Researcher: The target is a response regulatory domain-containing protein, with this sequence: MSVSKVLVVDDSPAHLENLKNIVSQAGCRVIQASSGTEAVALTKKEKPDLVLMDIVMDDLDGYGACREIMNDETTKDTPVVFVSTKNNRADKLWAEKQGARGLICKPYKDSEIIDVIKKY

The starting minibinder is: QRPLTAAERRDEASRRIFDSLERVREEAERRRLGEAERARPVTVRYRSVDTGRVEYIEFDNYEEFADFFRRARRFIDRLERRRAAQ

Predicted structure:
Amino acid sequence: MSVSKVLVVDDSPAHLENLKNIVSQAGCRVIQASSGTEAVALTKKEKPDLVLMDIVMDDLDGYGACREIMNDETTKDTPVVFVSTKNNRADKLWAEKQGARGLICKPYKDSEIIDVIKKY
Amino acid sequence: QRPLTAAERRDEASRRIFDSLERVREEAERRRLGEAERARPVTVRYRSVDTGRVEYIEFDNYEEFADFFRRARRFIDRLERRRAAQ
Repeated sequence: MSVSKVLVVDDSPAHLENLKNIVSQAGCRVIQASSGTEAVALTKKEKPDLVLMDIVMDDLDGYGACREIMNDETTKDTPVVFVSTKNNRADKLWAEKQGARGLICKPYKDSEIIDVIKKY
Repeated sequence: QRPLTAAERRDEASRRIFDSLERVREEAERRRLGEAERARPVTVRYRSVDTGRVEYIEFDNYEEFADFFRRARRFIDRLERRRAAQ
């Protein structure tokens, strides 16, 4: 399957720009969000093929945003993969319980992002 | 009584895990863990809503557990606020 539209979500402008650049270089259209609330709204509006999202955000965090995406019948099939500094096995378990498809730890290699894009 | 939705089951599973995290945190506070004990691994055991089996989460030390506990608590607090608003 071919991912063509990716939503990238991070409240750090530098982290968001870095992820955007990798996704763009992989040939995908990039939609950007800087909050969990915005990520939920844009997932509904834009119907991306993949969401790459940070966990730690101030308003609605990534776990909460993922829950909302998975609880909406129109977006529940959207794959969500976290990209976060939170590296422990508990965060991976918690992400899985919220319906996420995976977790990539920061700092990451570009290939880890490209591999996720190819998988979906 | 109607069956729970998939969303409601996920929320209940999250609450079950959090209850176990909270018990571990409360015990640690009661015991007033010292530096050596806080450096040791922490294991949280919980009964899975989905499988009925005991599962566990391991942390390398108490500080990693406490950091995760704060994130889980924030998630659960938000979940409970949304539930109360309905």

Modeller: All the structures and binding effects here are computed, and none has been measured.

Researcher: The first trial is F59Y, on the binder's second strand, where F59 rests against the target's A90. What happens?

Modeller: It is predicted to impair binding, so the starting design remains the reference. Y59 still meets A90, but the added hydroxyl gains no partner, and the binder's R10 loses its hydrogen bond to the target's N71. A polar group may be unwelcome beside this small nonpolar residue.

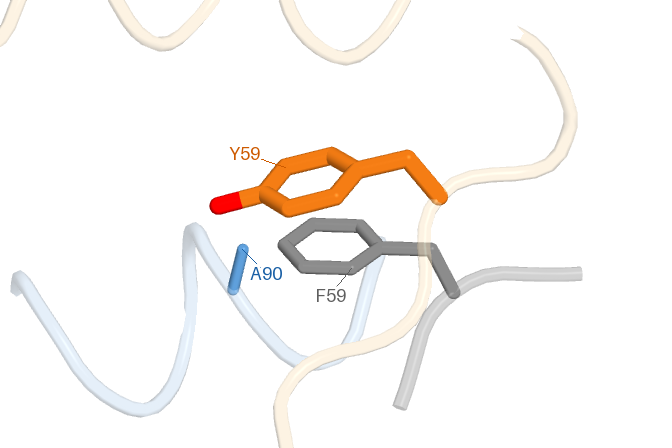
F59Y beside the target's A90, with the old side chain gray, the new one orange and target residues blue. In every panel, a dashed line is a polar contact in that particular model; the text counts only contacts that most of the models share.

Researcher: What about R82D, in the binder's third helix? R82 forms a salt bridge with the target's E68 and lies near its R67.

Modeller: This mutation is predicted to improve binding, and it becomes part of the reference. D82 gives up E68 and pairs with R67 instead. The likely benefit is that repulsion between arginines turns into attraction. Meanwhile, the binder's R78 now pairs with E68.

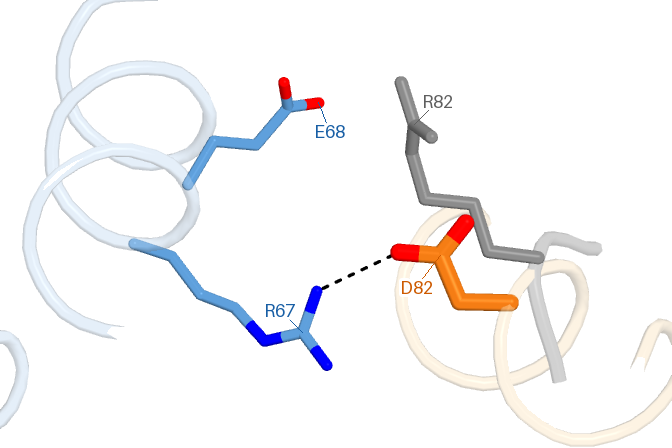
R82D with the target's R67 and E68.

Researcher: R71V is in the same helix. R71 bridges to the target's D91 and lies against its K86, another positive charge.

Modeller: Predicted binding is about the same, and the reference keeps R71. Valine finds a nonpolar contact with the target's Y63 and removes the like-charge pairing. However, the D91 bridge goes, as does the one from the binder's D67 to K86. These gains and losses may cancel.

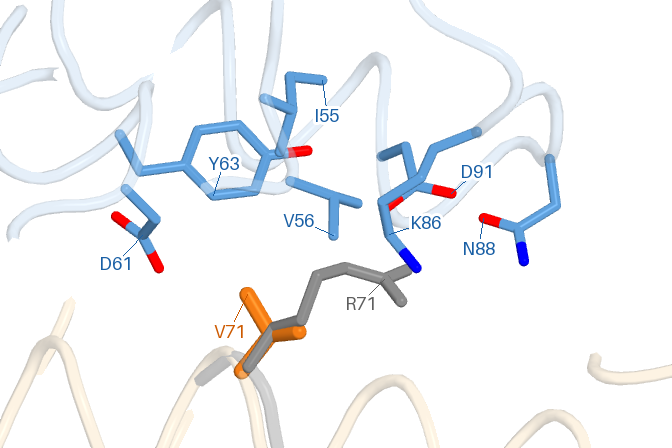
R71V among target residues including Y63, K86 and D91.

Researcher: And R78K? The binder's R78 touches the target's L60 as well as pairing with E68.

Modeller: The prediction hardly moves, so the reference stands. K78 holds the E68 bridge but leaves L60, while the binder's R74 gains a hydrogen bond to the backbone of the target's M57. Lysine seems an adequate substitute.

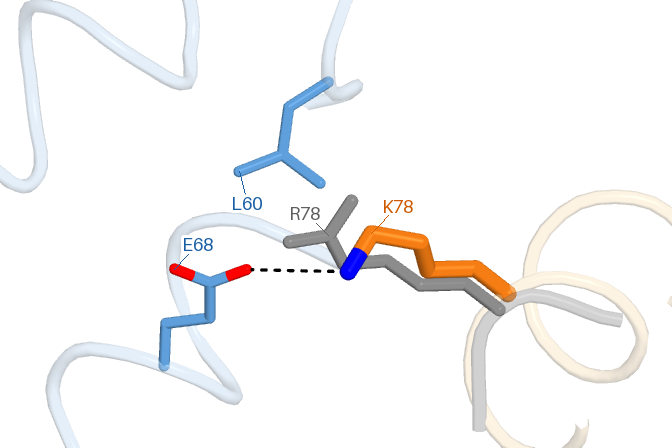
R78K with the target's L60 and E68.

Researcher: Take S14G+I57D+R78K. S14, in the binder's first helix, touches the target's W94 and hydrogen-bonds to Q98. I57, on the second strand, contacts the target's A90 and L93, and R78 meets L60 and E68.

Modeller: Together they are predicted to impair binding, and none is kept. G14 only grazes W94 and Q98, D57 keeps A90 but loses L93, and K78 retains both partners. Since R78K was neutral alone, suspicion falls on the others. Glycine can destabilize a helix and aspartate suits a nonpolar patch poorly, but this trial cannot separate those effects.

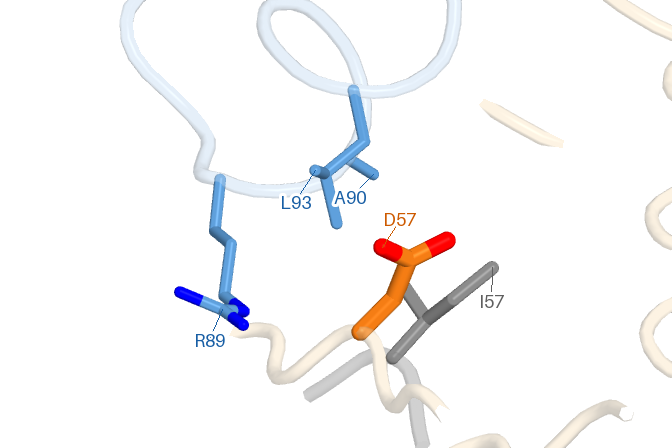
I57D with the target's R89, A90 and L93.

Researcher: What does R78W do in place of the arginine's contacts with the target's L60 and E68?

Modeller: It is predicted to impair binding severely, so R78 stays. Tryptophan spreads across the target's L60, G64, R67 and E68, but the salt bridge is gone. Its bulky ring may cover E68 without offering that charge a good partner. Touching more of the target need not help.

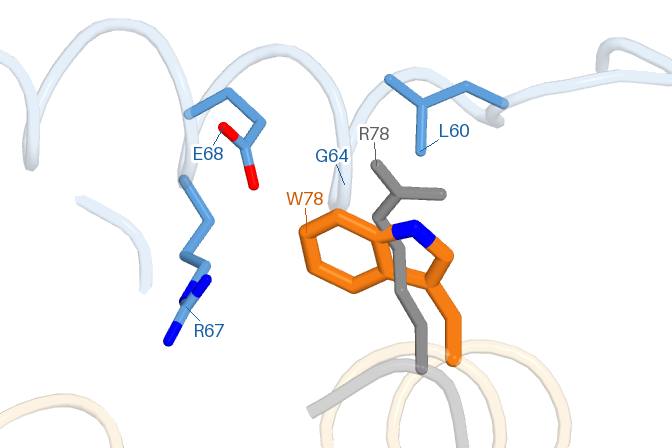
R78W against the target's L60, G64, R67 and E68.

Researcher: Consider I57F+D60E+R78Y. The binder's I57 sits on the target's A90 and L93, and R78 meets L60 and E68. The binder's D60 is in a loop, with no lasting target contact.

Modeller: This combination leaves predicted binding much as it was and is not adopted. F57 extends to the target's W94, the binder's S14 loses touch with it, and E60 makes no steady contact. Y78 lies along L60, G64 and E68 and hydrogen-bonds to E68. That bond may explain why tyrosine appears tolerable where tryptophan was not, although the accompanying mutations could mask a cost.

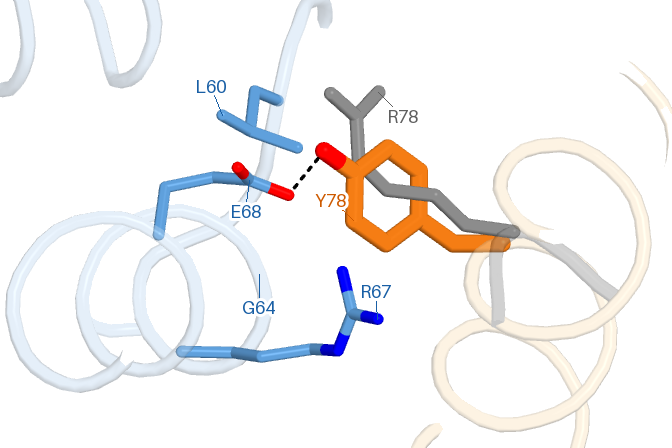
R78Y with the target's L60, G64, R67 and E68.

Researcher: How about D11E+F68I+R71E? D11, in the binder's first helix, pairs with the target's R67. F68, in the third, contacts the target's A90, D91 and W94, while R71 meets K86 and D91.

Modeller: The set is predicted to impair binding greatly and is discarded. The binder has no reliable modelled position on the target, so new contacts cannot be read. Removing the aromatic ring at 68 or placing a negative charge near D91 could be costly, but no single mutation can be blamed.

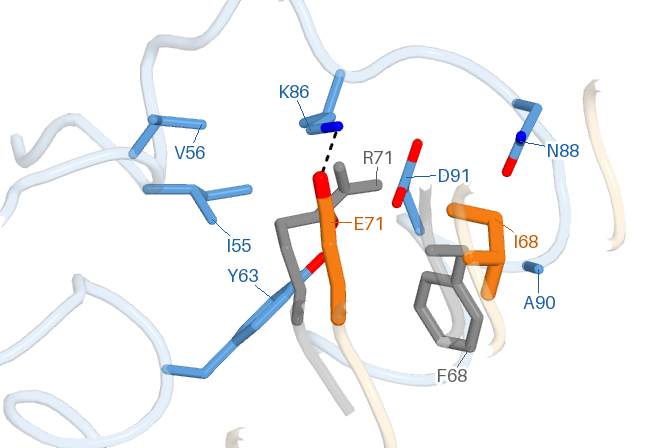
R71E and F68I with nearby target residues including Y63, K86, A90 and D91.

Researcher: And F68P alone, replacing the ring that meets the target's A90, D91 and W94?

Modeller: Here too the mutation is predicted to impair binding heavily, and the reference keeps F68. No dependable bound arrangement emerges. Proline removes the ring and lacks the backbone hydrogen that a helix uses for bonding, so the cause could be lost packing, a distorted helix or both.

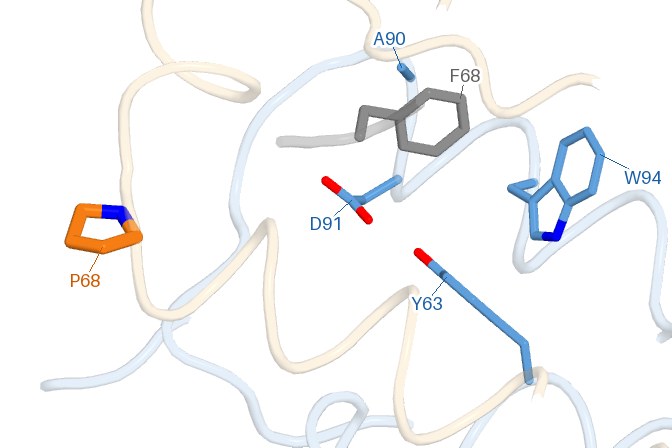
F68P, laid onto the earlier design's pose, with the target's Y63, A90, D91 and W94.

Researcher: E58D is on the binder's second strand, where E58 forms a salt bridge with the target's R89.

Modeller: No real change in binding is predicted, and E58 is retained. The shorter aspartate scarcely reaches R89, which suggests that this bridge contributes little.

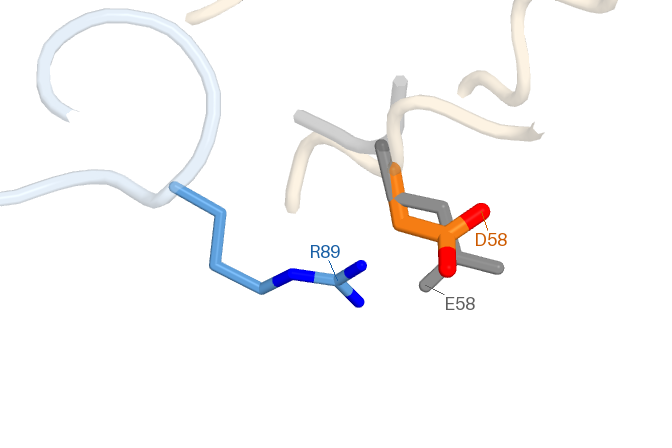
E58D near the target's R89.

Researcher: What of S14V, given the serine's contact with the target's W94 and hydrogen bond to Q98?

Modeller: Valine is predicted to improve binding, and the reference now carries S14V+R82D. The Q98 bond is lost, but V14 stays against W94. The binder's I17 also gains contact with the target's L93, and its I76 with W94. Better nonpolar packing around the tryptophan probably outweighs the missing bond.

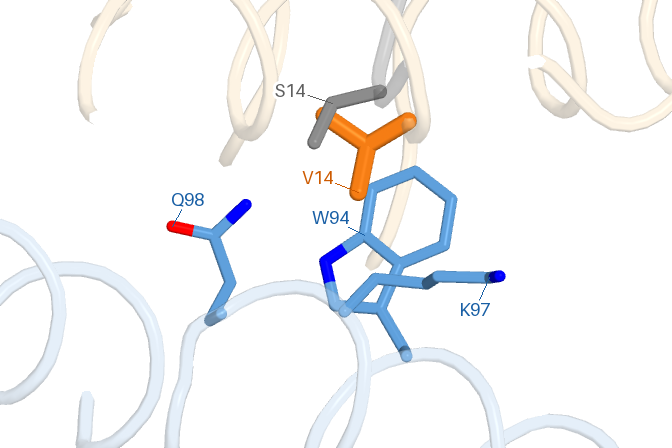
S14V with the target's W94, K97 and Q98.

Researcher: Now F18M+I57V+D82Y. F18, in the binder's first helix, just brushes the target's W94. I57 contacts A90 and L93, and D82 pairs with R67.

Modeller: These are predicted to impair binding, leaving the reference unchanged. M18 settles against W94, and V57 keeps both contacts. Y82 lies on the target's T37, L60 and E68, with no bridge to R67. The binder's R10 also loses its hydrogen bonds to the target's M70 and N71. Losing the R67 bridge is a plausible cause, given the R82D result, but it is not isolated here.

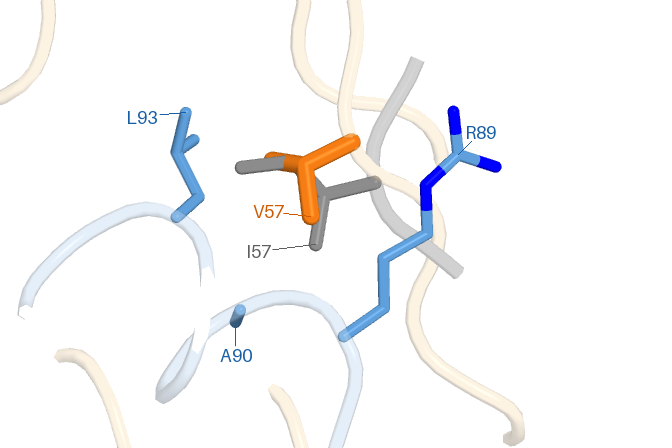
I57V with the target's R89, A90 and L93.

Researcher: Does L79I matter? L79, in the binder's third helix, leans on the target's R67.

Modeller: Binding is predicted to be essentially unaffected, so leucine stays. I79 makes the same contact, and either nonpolar shape seems to fit beside the arginine.

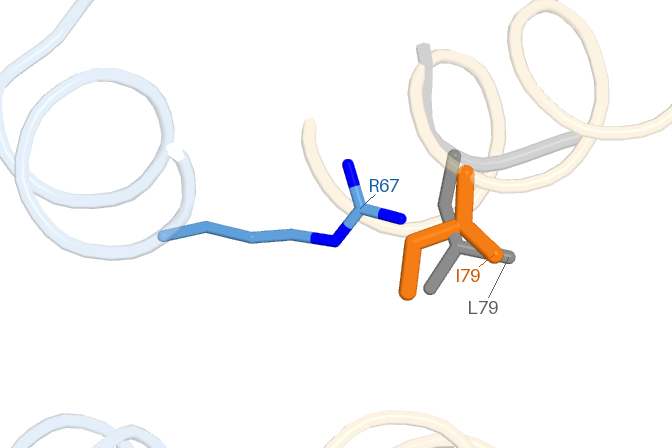
L79I beside the target's R67.

Researcher: And R32G, in a binder loop with no persistent target contact?

Modeller: The predicted effect is negligible, and the mutation is not carried forward. G32 is also clear of the target, so there is probably little interaction to gain or lose.

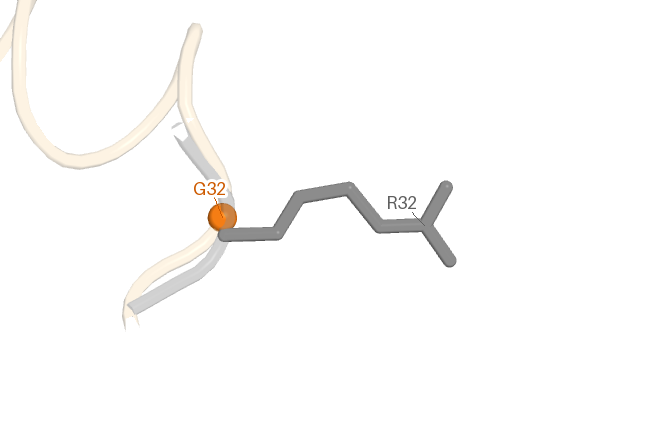
R32G, with no target residue near enough to be drawn.

Researcher: R10K is in the binder's first helix. R10 hydrogen-bonds to the target's N71 and the backbone of M70, and touches Q98.

Modeller: The swap is predicted to impair binding, so the reference keeps arginine. K10 only skims the target's M70, N71, K97 and Q98. The charge is unchanged, which suggests that arginine's reach and broad, hydrogen-bonding tip are what count here.

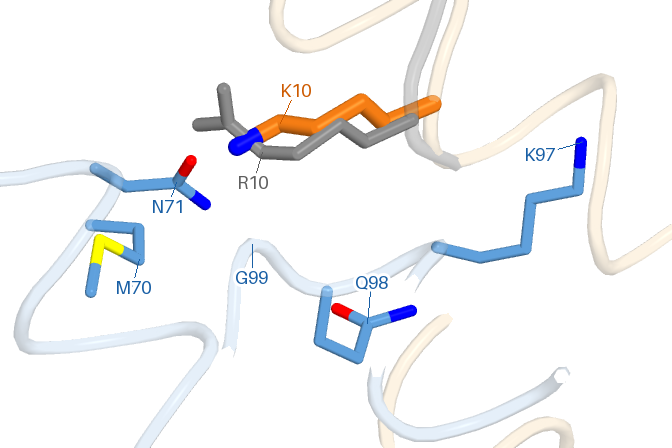
R10K with the target's M70, N71, K97, Q98 and G99.

Researcher: What about E64N? The binder's E64, in the third helix, makes only glancing contact with the target's N88.

Modeller: Predicted binding stays about level, and the reference stands. N64 has no steady partner, but the original contact was probably too slight to matter.

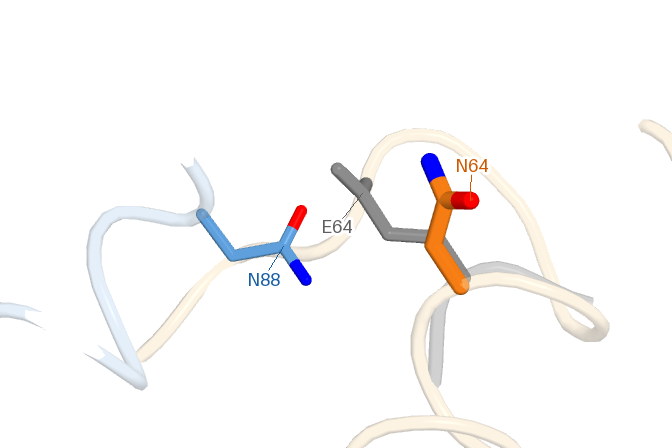
E64N near the target's N88.

Researcher: Then V14S+D19E+F75T. In the binder's first helix, V14 rests on the target's W94, and D19 has no regular target contact. F75, in the third helix, spans the target's Y63, G64, R67, W94 and Q98.

Modeller: This trial is predicted to improve binding and becomes the reference. S14 regains its bond to Q98, and E19 stays off the target. T75 touches W94 and Q98 and hydrogen-bonds to W94. The binder's R71 gains contact with Y63, and R74 bonds to the backbone of the target's M57. R10 trades its M70, N71 and Q98 contacts for K97.

Threonine may let the helix seat differently while adding a polar bond. It is a reasonable candidate for the gain, since V14S undoes an earlier improvement and position 19 makes no contact, but it was never tried alone.

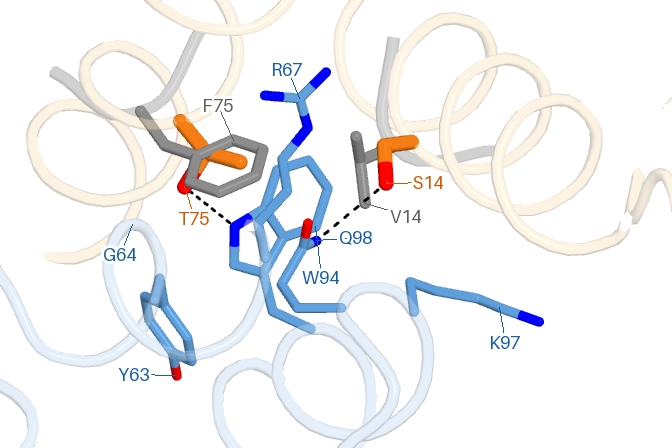
F75T and V14S with the target's Y63, G64, R67, W94, K97 and Q98.

Researcher: Which design is best overall?

Modeller: That last reference, which differs from the start by D19E+F75T+R82D. It is predicted to bind far better than the starting design, with a confidently modelled interface. Its sequence is: QRPLTAAERRDEASRRIFESLERVREEAERRRLGEAERARPVTVRYRSVDTGRVEYIEFDNYEEFADFFRRARRTIDRLERDRAAQ

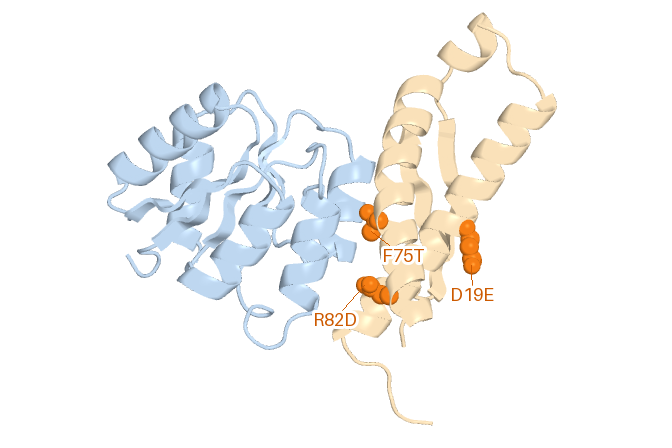
The final complex, with the target pale blue, the binder pale orange and side chains that differ from the start as orange spheres.

Researcher: What does this target want from a binder?

Modeller: The predictions favor nonpolar cover over the target's A90, L93 and W94, supplied by the binder's I17, Y46, I57, F59, F68, A72 and I76. Beside W94 and Q98, they favor small side chains: serine or valine at 14 and, tentatively, threonine at 75.

Around that patch, the favored designs match the target's charges. The binder's D11 and D82 pair with the target's R67, and position 78 offers the target's E68 a positive charge or perhaps a hydrogen bond. The binder's R74 holds the target's loop from M57 to D61. Arginine is preferred to lysine at 10, though its partners vary, while the bridges from binder positions 58 and 71 appear dispensable.

The predictions argue against tyrosine at 59, proline at 68, tryptophan at 78 and arginine at 82, next to the target's R67. Less certainly, because they appeared only in combinations, they disfavor glycine at 14, aspartate at 57 and tyrosine at 82.